The target was a GntR-family regulatory protein from Actinomycetes.

Target sequence: MVDEMSPVAFYVQLADLLAKQIEEEKLKPRQPVPSESQLQQQYGVSRGTVRAAIRLLRERGLVVTFTGRGTYVADRK

Starting binder sequence: SAAGQNRLVEAFDDLPERDSEFVDELLVRLHRIGEDVTPRQIRDTFRELAREKPISAAFARRFDRWIRAEIAAAQ

The two are predicted to dock like this:
């Protein structure tokens, strides 16, 4: 869950939570990341928060988005 | 502050895809600045990004109204 009292923005908190799951292989390489709708429901955050979190994960190289196919955990290097 | 970034996300959660992609990138850039970004830093970062990527006139006007209110409230 995101912490409303934290000095860290919600989308950064969500990105960090998902990054940790990827790092721990709870989300495995080449597996789909939960949909925007699923993440909104799971974490109780807005669509904009989810979008920004996924964008941050892409900038970090942790996920890859394929237009029309979804977002997937990136391969390990 | 994080409160400002959270308000930005909520204020612009209903944009068409192209303008939403602009907001997503804006937030990434603000994150690189730090956790305590000011409304003025948000405005300046918006302006820098807008030189690189086109945005709709409607979004530009909404953002201008929103950021002016944010700067005024931060007095």
């Amino acid at each position: 869950m995101v912490d409303e009292m934290s000095p860290v923005a919600f989308y950064v908190q969500l990105a960090d939570l998902l990054a940790k799951q990827i790092e721990e292989e709870k989300l495995k390489p080449r597996q789909p990341v939960p949909s925007e709708s699923q993440l909104q429901q799971q974490y109780g955050v807005s669509r904009g928060t989810v979008r920004a979190a996924i964008r941050l994960l892409r900038e970090r190289g942790l996920v890859v988005t394929f237009t029309g196919r979804g977002t997937y955990v990136a391969d390990r290097k | 502050s994080a409160a400002g970034q959270n308000r930005l996300v909520e204020a612009f959660d209903d944009l068409p895809e192209r303008d939403s992609e602009f907001v997503d990138e804006l937030l990434v850039r603000l994150h690189r600045i730090g956790e305590d970004v000011t409304p003025r830093q948000i405005r300046d970062t918006f302006r820098e990004l807008a030189r690189e990527k086109p945005i709709s006139a409607a979004f530009a006007r909404r953002f201008d109204r929103w950021i002016r209110a944010e700067i005024a409230a931060a007095q």

All structures, and the effect of every change, were inferred from a model's predictions rather than measured.

The first mutant, N6S, was much less likely to bind than the starting design, by the model. Asn6, in binder helix 1, had hydrogen-bonded to the backbone of target Phe10 and rested against that residue. Serine is also polar but may have been too short to do both. The mutant could not be placed reliably on the target, and the starting design remained the current lead.

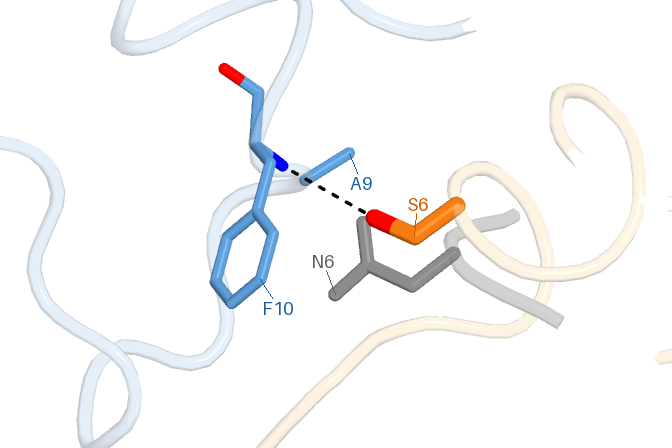
N6S beside target Ala9 and Phe10, with the old side chain in gray, the new one in orange and target residues in blue. Each close-up shows one of several predicted models, with close polar atoms joined by dashes; some don't hold up in repeat predictions, and the text doesn't count them.

With L27I, in binder helix 2, the predicted likelihood of binding fell sharply. Leu27 had lain against target Tyr11 and hydrogen-bonded to it through the binder backbone. No dependable complex emerged with isoleucine, which is similarly hydrophobic but branches closer to the backbone, suggesting that shape mattered here.

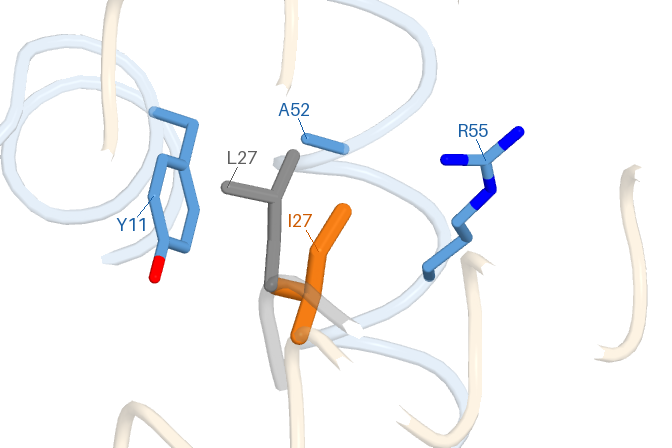
L27I with target Tyr11, Ala52 and Arg55.

E17R, also in helix 2, left the binder about as likely to bind in the model. Glu17 had formed a salt bridge with target Arg51, whereas Arg17 made no consistent contact. That bridge appeared dispensable, perhaps because binder Asp24 also paired with Arg51. The change was not kept.

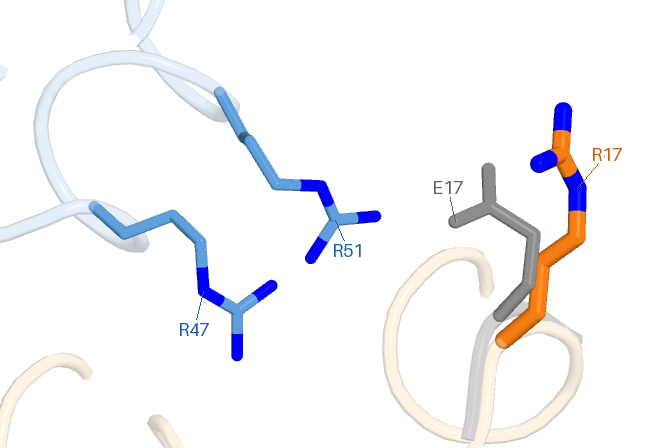
E17R near target Arg47 and Arg51.

The L27R mutant was judged far less likely to bind. A long, charged side chain replaced the leucine beside target Tyr11, and the binder's placement became uncertain. Arginine is costly to shield from water and probably suited this hydrophobic contact poorly.

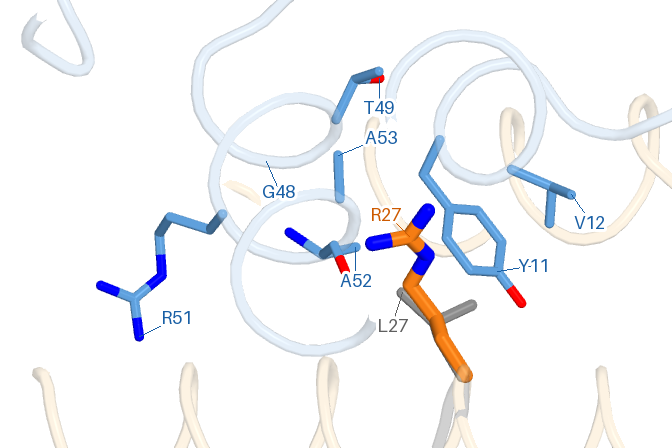
L27R overlaid on the earlier design's pose, among target residues including Tyr11, Val12, Arg51 and Ala52.

N6W, D13T and E35V together made binding much less likely, according to the model. In the current lead, Asn6 engaged target Phe10, loop residue Asp13 leaned on target Arg47 and hydrogen-bonded to the Gly48 backbone, and loop residue Glu35 only grazed target Pro7 and Val8. The mutant gave no trustworthy arrangement. Losing Asn6 was a plausible cause, given N6S, but the three effects could not be separated.

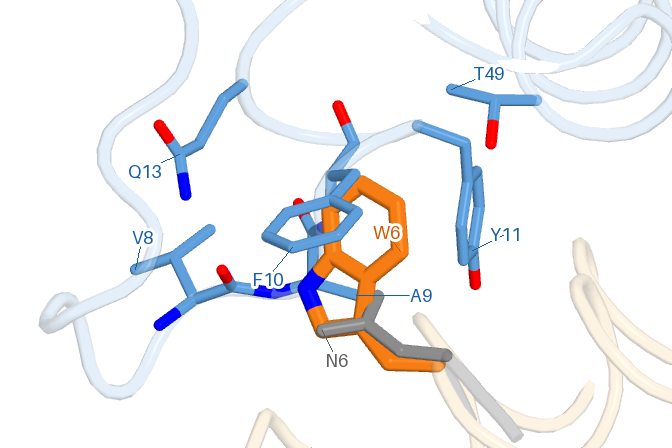
N6W superimposed on the earlier design's pose, with nearby target residues including Ala9, Phe10 and Tyr11.

A mutant combining E17Y, D24A and E25D in helix 2 was predicted to be about as likely to bind as the current lead. Binder positions 17 and 24 both lost their salt bridges to target Arg51, although Ala24 still touched target Arg55 and Asp25 kept a bridge to it. New links may have compensated: a backbone hydrogen bond from binder Ala2 to target Pro7, a hydrogen bond from binder Ser20 to target Arg51, and a salt bridge from binder Glu21 to target Arg58. None of the changes was carried forward.

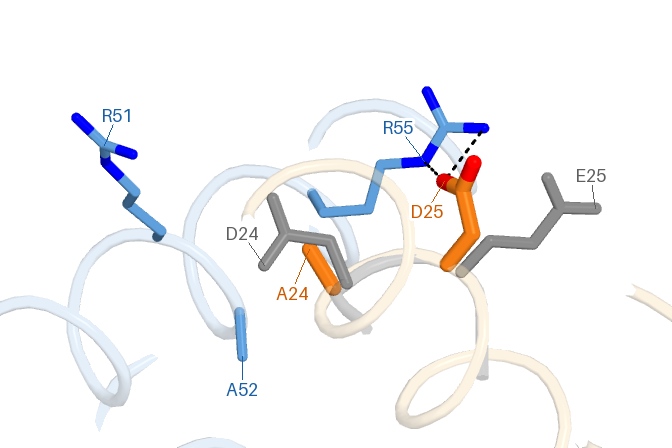
D24A and E25D with target Arg51, Ala52 and Arg55.

For N6I, the model found binding far less likely and settled on no clear binding mode. An isoleucine side chain cannot form the hydrogen bond that binder Asn6 had made to the target Phe10 backbone, which may have left that polar group without a partner.

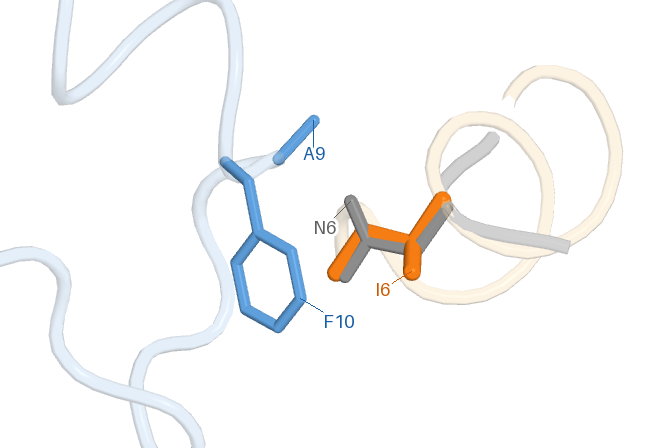
N6I laid over the earlier design's pose, next to target Ala9 and Phe10.

L27F greatly lowered the modelled chance of binding. An aromatic ring might in principle stack against target Tyr11, where binder Leu27 had rested, but no reliable complex was obtained. As with isoleucine, hydrophobicity alone seemed insufficient.

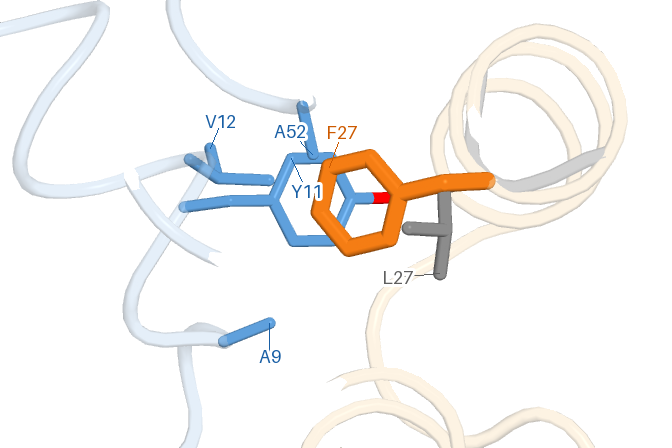
L27F overlaid on the earlier design's pose, with target Ala9, Tyr11, Val12 and Ala52.

The N6L mutant came out much less likely to bind in the prediction, with its position on the target unresolved. Leucine approximates asparagine in size and branching but lacks the amide. Together with the serine and isoleucine results, this suggested that the contact with target Phe10 needed both reach and hydrogen bonding.

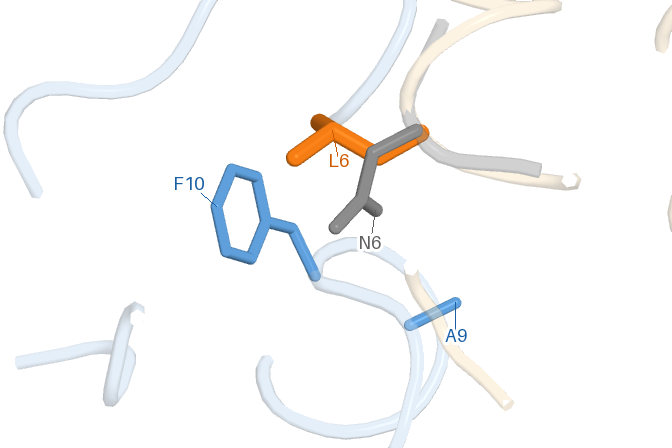
N6L placed on the earlier design's pose, beside target Ala9 and Phe10.

S20N, in helix 2, made the binder less likely to bind, by the model. Ser20 had only brushed target Arg51, and the mutant could not be positioned with confidence. So marginal a contact did not explain the decline.

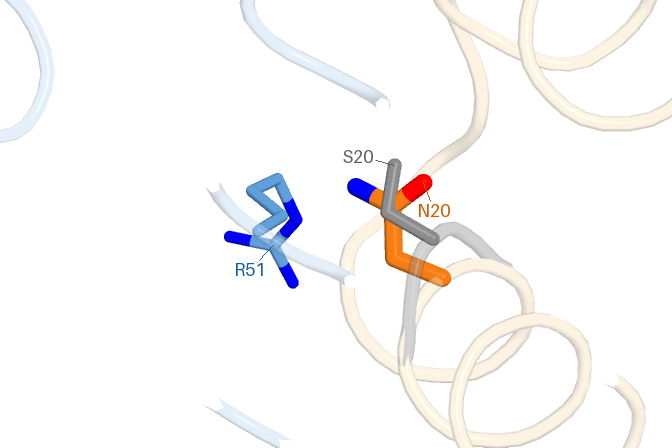
S20N and target Arg51.

With Q5W, in helix 1, predicted binding became far less likely. Gln5 had hydrogen-bonded to target Tyr11, the residue also contacted by binder Leu27. The bulky indole may have crowded this junction, although there was no dependable structure to confirm it.

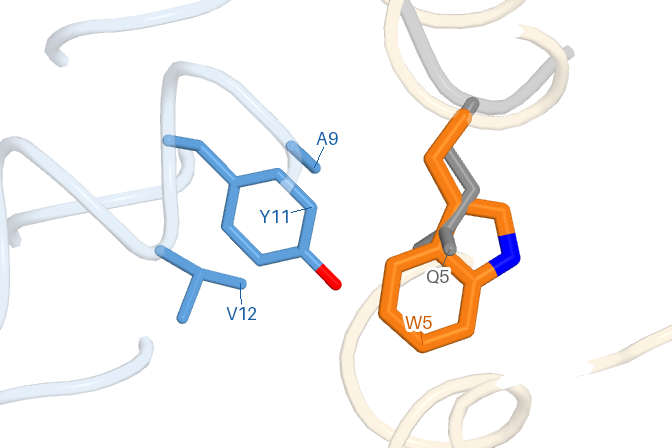
Q5W near target Ala9, Tyr11 and Val12.

With R18E, in helix 2, predicted binding became more likely. Neither Arg18 nor Glu18 made a consistent target contact, but binder Leu27 gained packing against target Ala52. The effect was presumably indirect: the charge reversal may have suited the arginine-rich target surface or steadied the start of the helix. This mutant became the current lead.

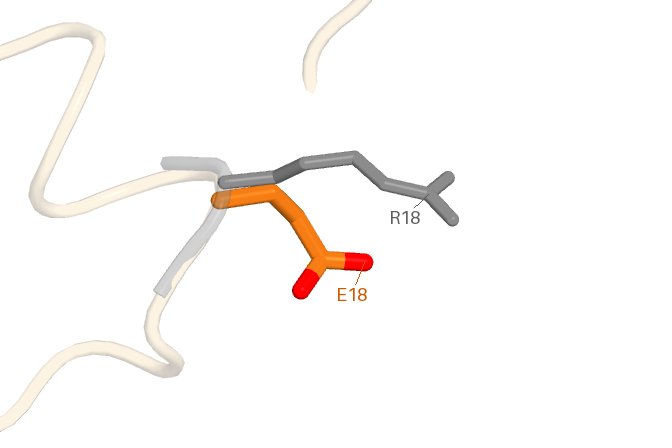
R18E on the binder, with no target residue near enough to be drawn.

L27G left the binder much less likely to bind than the current lead, in the model's estimate. Glycine removed the side chain that had nestled against target Tyr11 and Ala52, and no well-defined complex remained. Its flexibility may also have weakened helix 2.

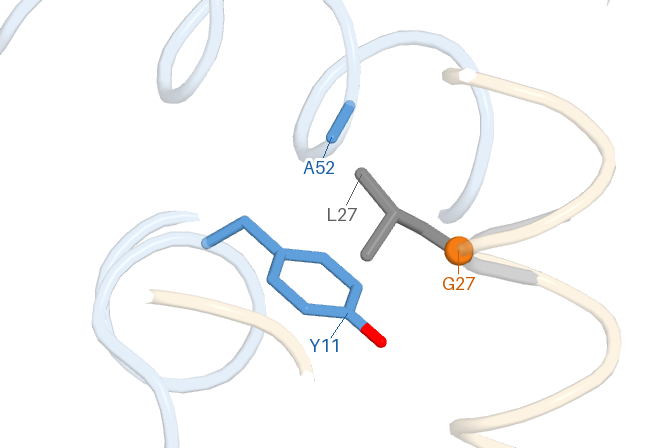
L27G superimposed on the earlier design's pose, with target Tyr11 and Ala52.

E25L left the binder much more likely to bind, by the model. Glu25, in helix 2, had formed a salt bridge with target Arg55 but also lay near the like-charged target Glu59. Leu25 still rested on Arg55, giving up both the bridge and the repulsion. Elsewhere, binder Val28 gained contact with target Leu56, binder Lys53 no longer sat near the positive Arg55, and binder Gln5 lost its hydrogen bond to target Tyr11. Better packing and reduced repulsion may have outweighed the lost polar bonds. E25L joined R18E in the current lead.

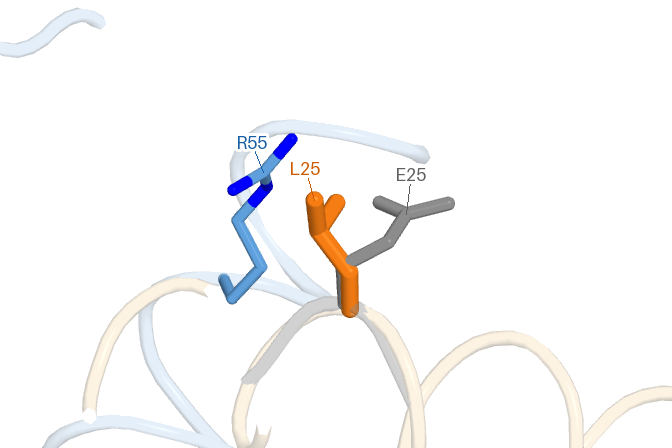
E25L beside target Arg55.

The next mutant carried A2G, G4L and the reversion L25E, and the model rated it more likely to bind. In helix 1, Ala2 had touched target Val8 and Ala9, whereas Gly2 formed a backbone-to-backbone hydrogen bond with target Pro7, perhaps because glycine allowed a closer approach. Binder position 4 had no persistent contact before or after. Binder Glu25 regained its bridge to target Arg55, and binder Val9 lost contact with target Thr49. No single change could be credited, particularly as leucine had been favored at position 25 when tested alone. All three were carried into the current lead.

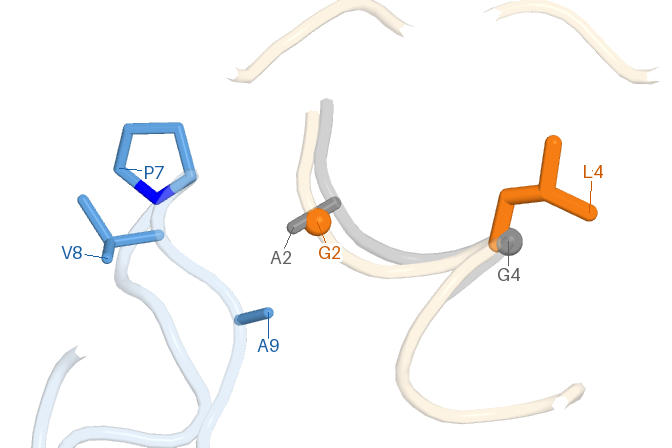
A2G and G4L with target Pro7, Val8 and Ala9.

L27G, made in this new background, sharply reduced the computed likelihood of binding. Gly27 kept the backbone hydrogen bond to target Tyr11 but lost the packing against Tyr11 and Ala52. Binder Val9 came into contact with Tyr11, while binder Gln5 lost its contact there. The hydrogen bond was apparently not enough without the leucine side chain.

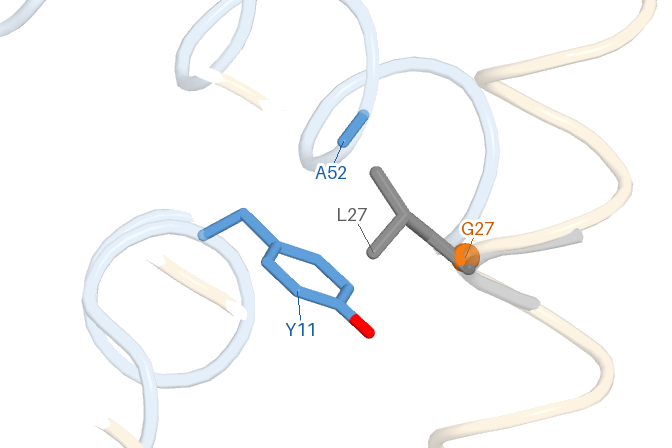
L27G next to target Tyr11 and Ala52.

The L27W mutant was far less likely to bind, according to the model, and had no convincing placement. Tryptophan was probably too large for the space that binder Leu27 had occupied against target Tyr11 and Ala52.

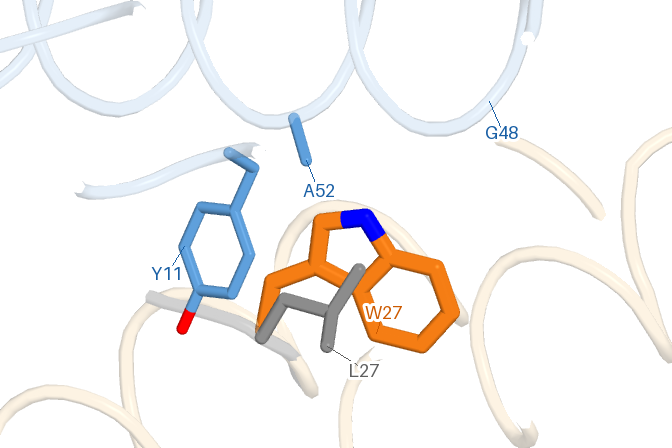
L27W with target Tyr11, Gly48 and Ala52.

When L27F was made in the current lead, binding was predicted to be much less likely. Phe27 preserved the backbone hydrogen bond to target Tyr11 and the packing against Tyr11 and Ala52, and binder Glu10 gained a hydrogen bond to target Ser46. However, the neighboring binder Val28 lost contact with target Leu56, suggesting that the ring fitted only at the expense of adjacent packing.

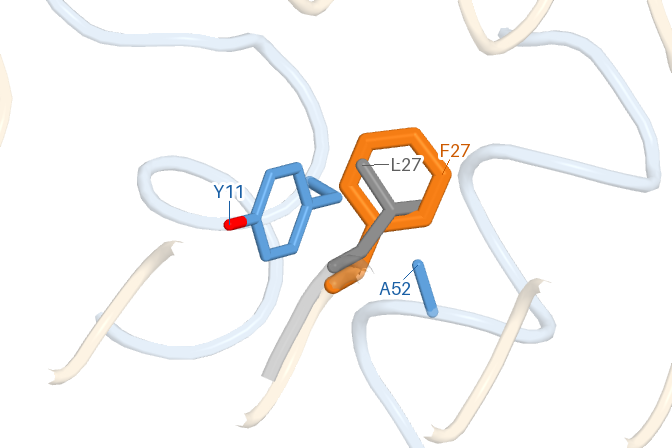
L27F beside target Tyr11 and Ala52.

The best design overall carried A2G, G4L and R18E. By the model, it was much more likely to bind than the starting design, and its interface was predicted with confidence.

Final binder sequence: SGALQNRLVEAFDDLPEEDSEFVDELLVRLHRIGEDVTPRQIRDTFRELAREKPISAAFARRFDRWIRAEIAAAQ

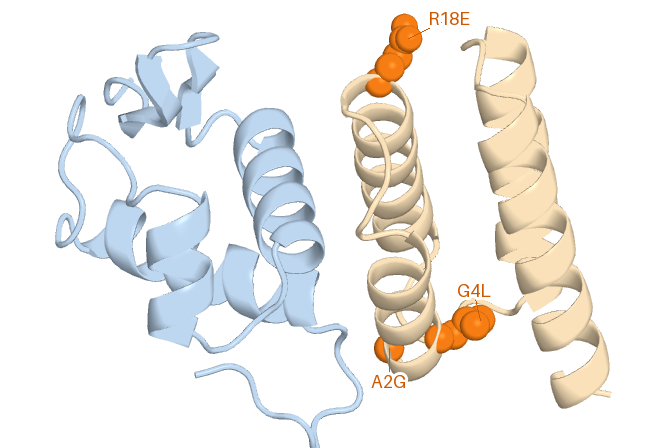
The final complex, with the target in pale blue, the binder in pale orange and side chains that differ from the start as orange spheres.

The predictions most clearly favored keeping two binder residues: Asn6, whose amide reached the backbone of target Phe10, and Leu27, which fitted against target Tyr11 and Ala52. Around them, binder Gln5 met target Tyr11, binder Val9 and Asp13 met target Gly48, and binder Val28 and His31 covered the patch around target Leu56. Binder Arg32 paired with target Glu59. Of these surrounding positions, only 5 was changed alone.

Acidic side chains at binder positions 17, 24 and 25 complemented target Arg51 and Arg55, but their salt bridges appeared replaceable, and leucine at 25 was strongly favored as a single change. The predictions also favored glutamate over arginine at 18, and Gly2 with Leu4 when introduced alongside the return of Glu25. They argued against tryptophan at 5, asparagine at 20, shorter or hydrophobic residues at 6, and every replacement tried for Leu27, whether smaller, differently branched, aromatic or charged.